# Mutating a minibinder against a DUF1349 protein

The target is a DUF1349 domain-containing protein from Micromonosporaceae.

Target sequence: MSTESLTGTFSASARTDWFIDPATGEATASAPLRLVPVTGDFQLRAHVRVPLAATYDAGTLFVHGGPSTWAKLALERSPEGTDMIVTVVTRGVSDDANGVVVPTPGETWLRISRTGEVYAFHFSADGDRWSLVRLFTLGPVDGHEVGVGVQSPTGDGLTATFSGVSLVHETLADPRDGS

Starting binder: SLADQFNFSGLFVAFLSSAYIRHKIPEELLNKLYKFFLKKYKKNREKYEKMNFEEMVEEIIKIIKEFLEKEGLSDLFEEFKKIFLEFVEEVKKQ

Modelled complex:
Amino acid sequence: MSTESLTGTFSASARTDWFIDPATGEATASAPLRLVPVTGDFQLRAHVRVPLAATYDAGTLFVHGGPSTWAKLALERSPEGTDMIVTVVTRGVSDDANGVVVPTPGETWLRISRTGEVYAFHFSADGDRWSLVRLFTLGPVDGHEVGVGVQSPTGDGLTATFSGVSLVHETLADPRDGS
Amino acid sequence: SLADQFNFSGLFVAFLSSAYIRHKIPEELLNKLYKFFLKKYKKNREKYEKMNFEEMVEEIIKIIKEFLEKEGLSDLFEEFKKIFLEFVEEVKKQ
Repeated sequence: MSTESLTGTFSASARTDWFIDPATGEATASAPLRLVPVTGDFQLRAHVRVPLAATYDAGTLFVHGGPSTWAKLALERSPEGTDMIVTVVTRGVSDDANGVVVPTPGETWLRISRTGEVYAFHFSADGDRWSLVRLFTLGPVDGHEVGVGVQSPTGDGLTATFSGVSLVHETLADPRDGS
Repeated sequence: SLADQFNFSGLFVAFLSSAYIRHKIPEELLNKLYKFFLKKYKKNREKYEKMNFEEMVEEIIKIIKEFLEKEGLSDLFEEFKKIFLEFVEEVKKQ
């Protein structure tokens, strides 16, 4: 039940995003999300397949704790035309970070895990061995939700497929080594 | 359409984070509304997860009304409703 609404093929319209500009504070929250509530420690993982066409097109995993408190873990098309892992952590304004280029364009496994108040973002090429992308907090976790999203911030729209979606309430043994 | 791409929590979260309401209503009040929504969600999970877009819109209006009554702010309901319906119209256009 809790992952049923997170699984499948979903689309974003043109000019849709989630970002709070660090210079101005201007917020964009137009890209569609599918979220479910979570309590305690958890791991949410999914495979995303998405034909990334325009710069910043992305399929994402997303954690939401409030209007100015959220984070996304994206498979995103870079301005250089590569498909890469990009993260945004928002605590008031957005802290944007580029990660690595994925080995297979247009697809990857993504994972959000939580231990206490600490979140970890991972990616995986095979769904089995995980690489840490980012370790962070968003403050108190009561009322946080997690799920999937799609975006086309500068493009004409995007369709992504999320499969193999799993939400388990287990503590990850070592977030840093990705086990 | 964009309207079909949200689940119930996704739509409500997008509204609370949107420019339509974010700079018009104090963040403390929006956070209280969000927590009120989560309590309603926990009690009504199966119902909410089966709603179509129009049902979600009507339920969010009811949640906003109940919240404002609870907070002693019923005089703000027509303003919140107007803001929410403007957000809904933009979502439907996409």

All structures and binding effects described here come from computation rather than measurement.

## The first helix

The first variant changes binder Ser9 to Pro and Arg45 to Tyr, and predicted binding is essentially unchanged. In the first helix, Pro9 still rests on target Leu35 but lacks the hydroxyl that bonded to target Glu145. In the second, Tyr45 reaches target Met1. The starting design remains the parent, which only a predicted gain replaces.

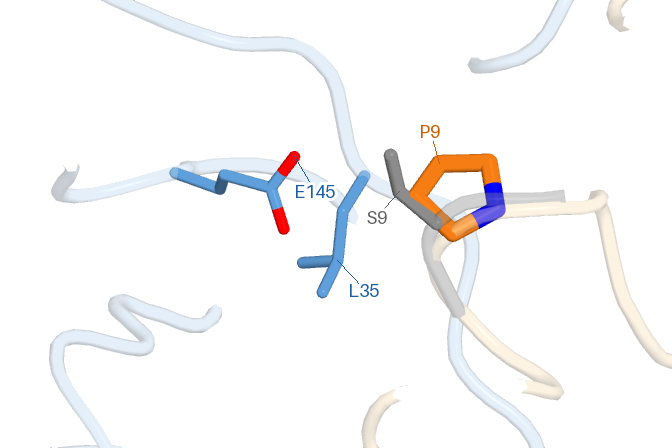
Ser9 to Pro beside target Leu35 and Glu145, with the old side chain gray, the new one orange and target residues blue. The close-ups each come from a single predicted structure, whose polar contacts are dashed; the discussion ignores those that don't recur across predictions.

With Leu2 to Trp and Ser9 to Arg, predicted binding is weaker. Arg9 forms a salt bridge with target Glu145, but position 2 shifts from target Pro32 to Ser13, and binder Arg22 loses target Ala27 and Pro67. The new charge pair apparently does not offset the other changes.

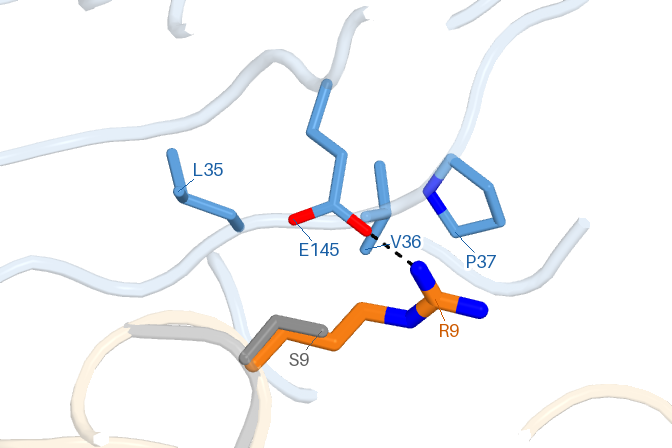
Ser9 to Arg, with target Leu35, Val36, Pro37 and Glu145.

Ser17 to Val, on its own, brings a large predicted loss. The serine lies against target Trp18, and the variant cannot be placed reliably on the target. The site may be too tight for a branched side chain, or may need the hydroxyl.

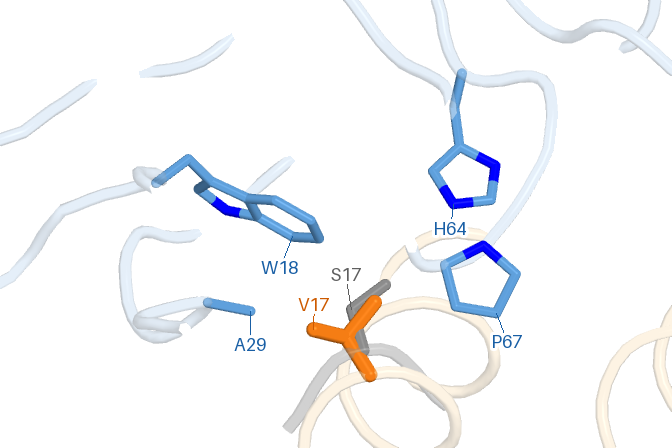
Ser17 to Val, laid onto the parent's pose near target Trp18, Ala29, His64 and Pro67.

## The N-terminal loop and the target's His64 region

Gln5 to Leu with Tyr34 to Lys is expected to give a stronger binder. In the N-terminal loop, Leu5 keeps target Pro32 but gives up hydrogen bonds to target Ser11 and Arg34. On the second helix, Lys34 retains the tyrosine's bonds to target His64 and Gly143 and adds others to the backbone of target His64 and Gly65. A flexible amine suits backbone carbonyls, especially with the target's acidic Glu145 nearby, though neither mutation is tested alone. Both pass into the new parent.

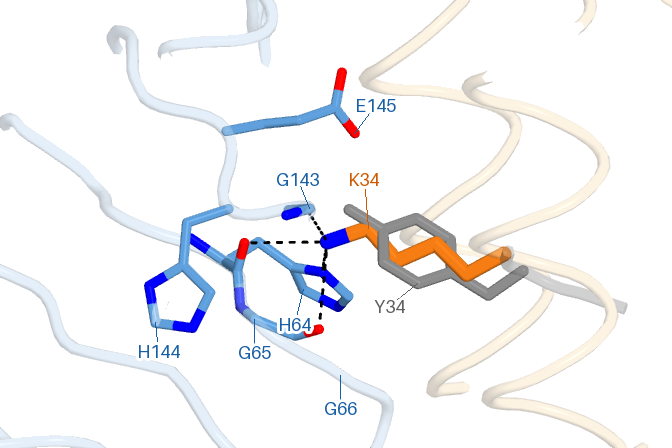
Tyr34 to Lys among target His64, Gly65, Gly143 and Glu145.

Next come Asn7 to Gly and Arg22 to Lys, together a predicted gain. Gly7 gives up the asparagine's hydrogen bonds to target Ser5 and Leu35, and Lys22 has no lasting partner where arginine touched target Ala27. Binder Tyr20 does settle against target Pro67 and Ser68, but the contacts do not readily explain the gain. This variant becomes the parent.

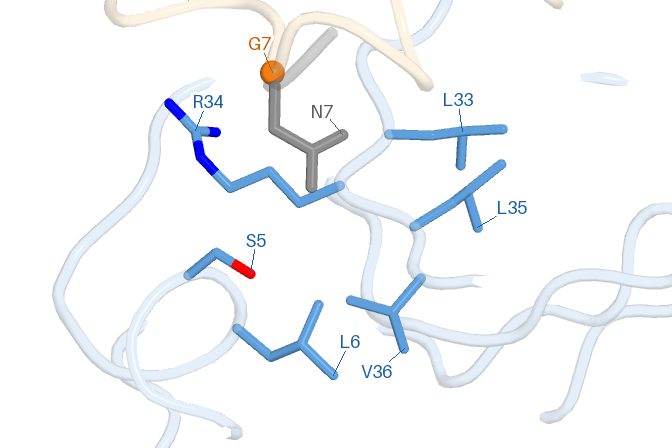
Asn7 to Gly, with target Ser5, Leu33, Arg34 and Leu35.

Changing Leu16 to Trp makes the design far less likely to bind, by the model. Leucine only grazes target Pro67, whereas the indole spreads over target His64, Gly66 and Pro67. Meanwhile binder Tyr20 and Glu27 both lose target Ser68, suggesting that the ring makes its contacts at its neighbours' expense.

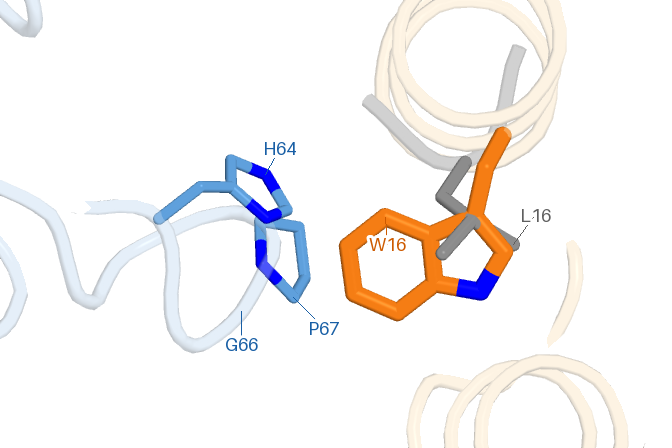
Leu16 to Trp beside target His64, Gly66 and Pro67.

Predicted binding is weaker for Asp4 to Tyr with Glu49 to Val. Position 4 loses its backbone hydrogen bond to target Arg34, along with a negative charge that may complement that arginine. Position 49 hardly reaches target Ser5 in either form, so the loop mutation is the likelier cause.

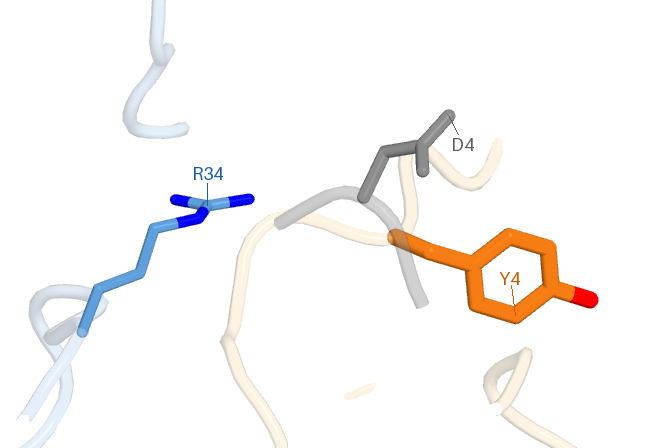
Asp4 to Tyr next to target Arg34.

## Around the target's Trp18 and Pro32

Gly10 to Tyr is expected to make a much weaker binder. The glycine, in the first helix, just brushes target Leu33. Tyrosine contacts target Trp18, Ala31, Pro32 and Leu33 and bonds to the backbone of target Ser30, yet binder Ser17 comes off Trp18. Having no side chain here probably lets the helix sit close.

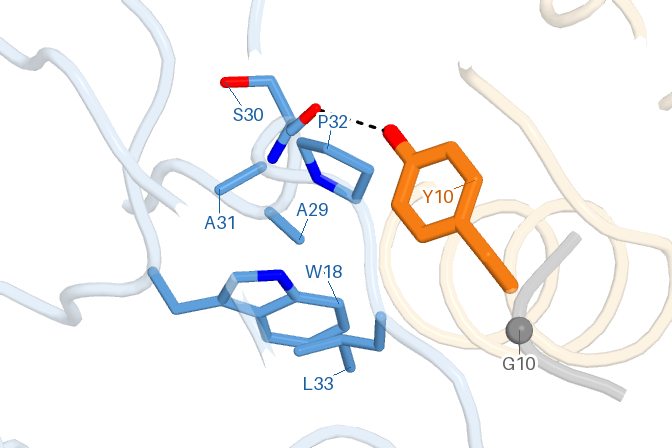
Gly10 to Tyr, with target Trp18 and Ala29 through Leu33.

Pairing Ala3 to Asp with Leu16 to Ser produces a large predicted loss. In the parent, Ala3 only skims target Arg34, as Leu16 does target Pro67. The variant has no dependable bound structure, and such marginal contacts leave the loss unexplained.

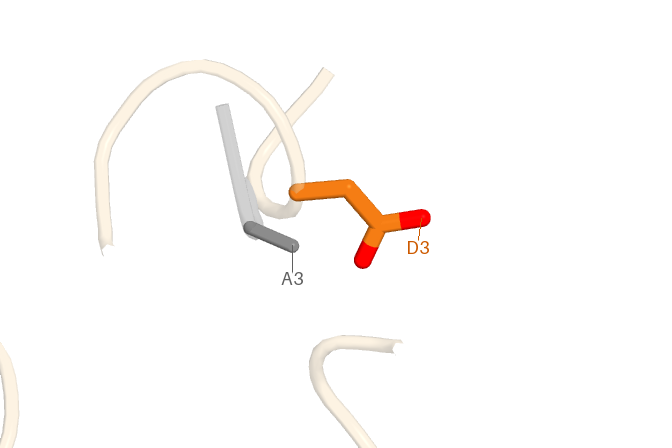
Ala3 to Asp, with the variant laid onto the parent's pose.

With Leu5 to Trp and Val13 to Phe, predicted binding is much weaker. Trp5 extends from target Ser11 to Ser13 and Pro32, while Phe13 keeps target Leu35 and His64 but trades Trp18 for Glu145. Binder Lys34 loses its hydrogen bonds to target His64, and binder Glu27 its bond to the backbone of target Ser68. The added bulk may shift these polar groups out of register.

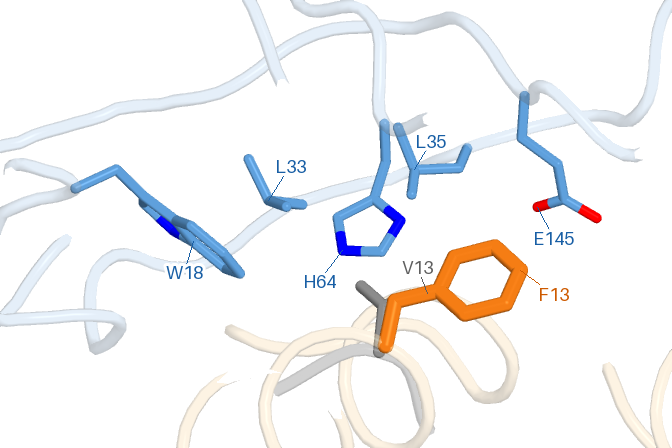
Val13 to Phe among target Trp18, Leu33, Leu35, His64 and Glu145.

## The N-terminal loop and the second helix

A variant carrying Phe6 to Leu and Lys34 to Phe is far less likely to bind, by the model. No trustworthy complex emerges. In the parent, Phe6 lies on target Pro32 and Lys34 bonds to target His64, Gly65 and Gly143. A phenyl ring cannot donate those bonds, although losing the aromatic contact with proline could also matter.

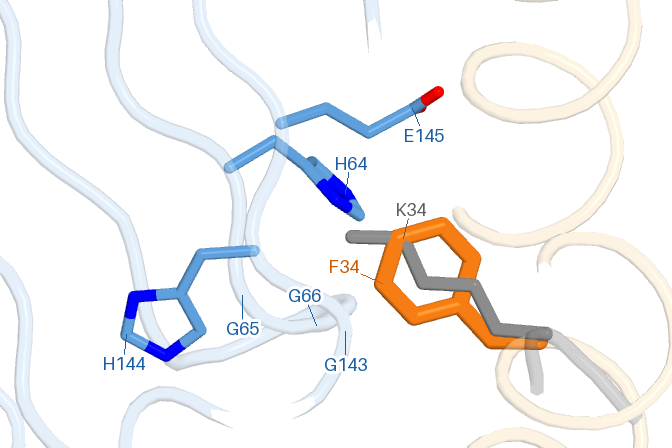
Lys34 to Phe, with target His64, Gly65, Gly143 and Glu145.

Gly7 to Asn, a return to the starting residue, gives a predicted gain. Where glycine scarcely met the target, asparagine bonds to target Ser5 and the Leu35 backbone and leans on target Arg34, plausibly securing the loop. This is the new parent.

It differs from the earlier parent that introduced Leu5 and Lys34 only by Arg22 to Lys. The gain that accompanied Gly7 therefore appears to belong to Lys22, for reasons its contacts do not reveal.

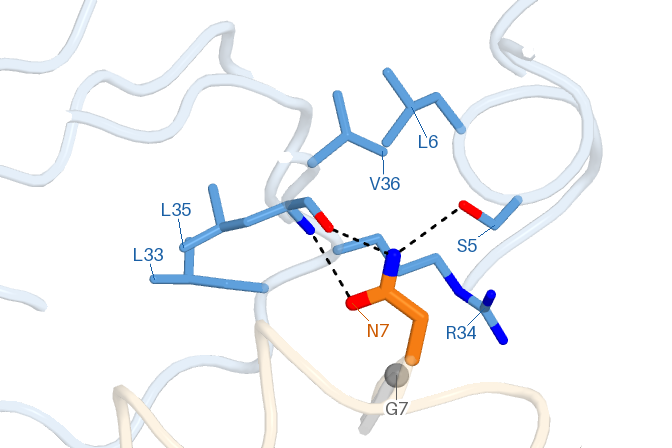
Gly7 to Asn beside target Ser5, Arg34 and Leu35.

Asn7 to Val with Lys34 to Asn weakens predicted binding. Val7 still touches target Arg34, but its side chain cannot replace the hydrogen bonds to target Ser5 and Leu35. Asn34 is polar but seemingly too short, hardly reaching target His64, Gly143 and Glu145. Either change could be responsible.

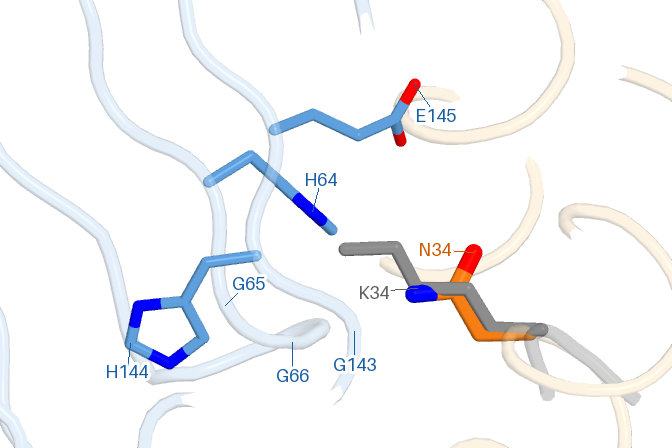
Lys34 to Asn, with target His64, Gly65, Gly143 and Glu145.

Leu5 to Trp and Leu38 to Lys together bring a large predicted loss. Position 5 moves from target Pro32 to Ser13. Lys38 finds a salt bridge with target Asp142 but leaves the leucine's seat on target Pro37, Gly143 and Glu145, and binder Ser9 loses its bond to Glu145. The ion pair may be a poor substitute for that packing.

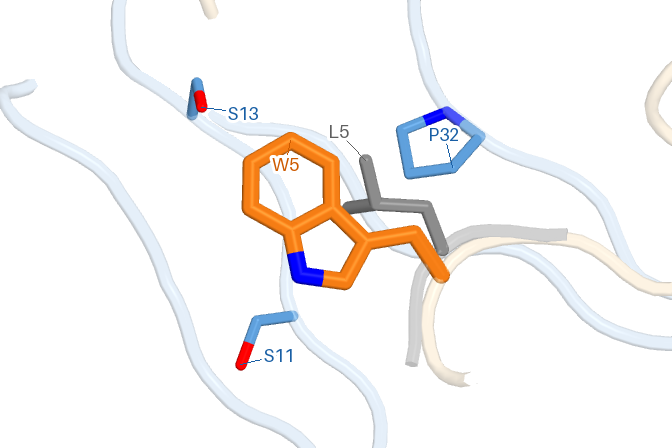
Leu5 to Trp near target Ser11, Ser13 and Pro32.

The variant with Asn7 to Met and Glu27 to Leu is expected to be a much weaker binder. Its placement is too uncertain to interpret, but both mutations remove hydrogen-bonding groups: Asn7 engaged target Ser5 and Leu35, and Glu27 the side chain and backbone of target Ser68. Nonpolar replacements would presumably leave those partners unsatisfied.

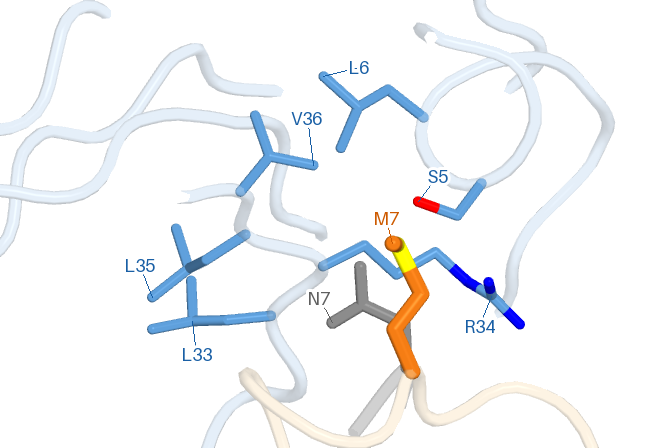
Asn7 to Met, laid onto the parent's pose near target Ser5, Arg34 and Leu35.

Leu5 to Asp with Tyr41 to Phe leaves predicted binding about level. Asp5 exchanges target Pro32 for contact with Phe10 and hydrogen bonds to the Ser11 backbone on a target strand. Phe41 stays on target Pro37, suggesting that the tyrosine hydroxyl is dispensable. Neither mutation is kept.

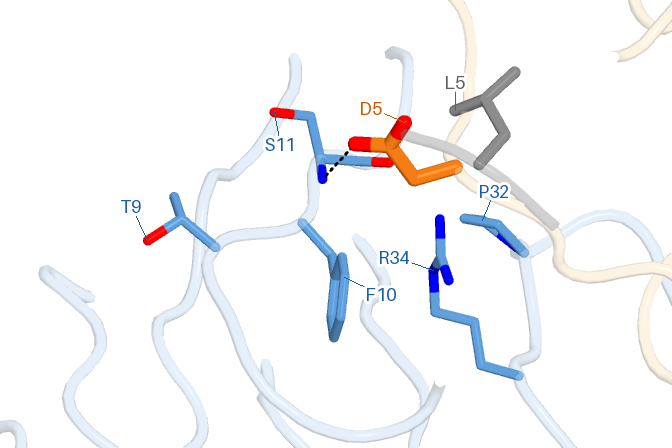
Leu5 to Asp, with target Phe10, Ser11, Pro32 and Arg34.

For Lys34 to Glu with Tyr41 to His, predicted binding is much weaker. Glu34 still bonds to the target's His64 side chain, but the backbone bonds are gone, as one would expect of a carboxylate facing carbonyls. Target Glu145 may also repel it. His41 makes no persistent contact, and binder Leu38 slips off target Pro37 too.

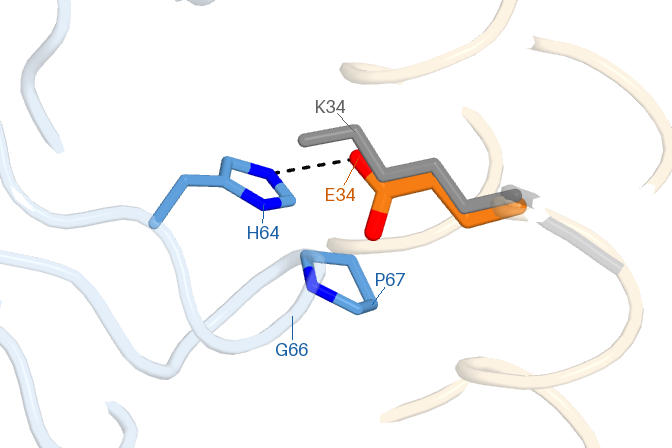
Lys34 to Glu, with the parent laid onto the variant's pose near target His64, Gly66 and Pro67.

## What the target's surface asks of a binder

The best design carries Gln5 to Leu, Arg22 to Lys and Tyr34 to Lys. Its predicted binding is much stronger than the starting design's, and its interface is modelled with confidence.

Final binder: SLADLFNFSGLFVAFLSSAYIKHKIPEELLNKLKKFFLKKYKKNREKYEKMNFEEMVEEIIKIIKEFLEKEGLSDLFEEFKKIFLEFVEEVKKQ

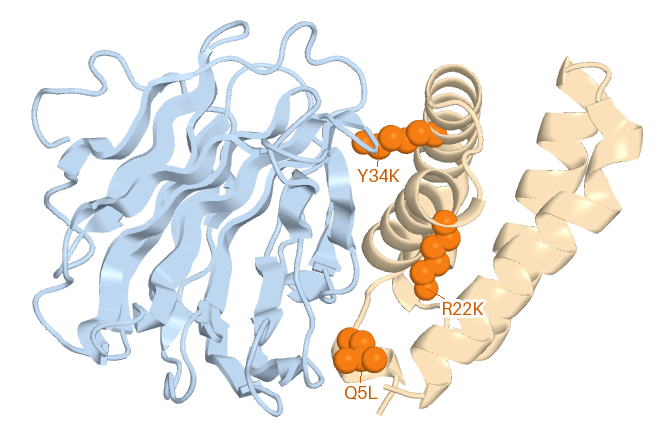
The final complex, with the target pale blue, the binder pale orange and side chains that differ from the start as orange spheres.

The predictions favor polar binder residues that reach the target's backbone: Asn7 at target Leu35 and the Ser5 side chain, Glu27 at target Ser68, and the long, positive Lys34 at target His64, Gly65 and Gly143. Of these, only Asn7 is tested alone. They also favor lysine over arginine at position 22, despite its lack of a stable contact.

Packing in the favored design comes from Leu5 and Phe6 on target Pro32, Val13 on target Leu35 and His64, and Leu38 and a Tyr or Phe ring at 41 on target Pro37. Positions 5 and 9 show some latitude, accepting Asp and Pro respectively in paired mutations.

Along the first helix, the predictions favor keeping Gly10 and Ser17 small and avoiding Trp at 16. With less certainty, since the mutations come in pairs, they disfavor Trp at 5, Phe at 13, hydrophobic residues at 7 or 27, and a short, nonpolar or acidic residue at 34. On this surface, preserving the existing hydrogen bonds and close fit is predicted to serve better than adding bulk or new salt bridges.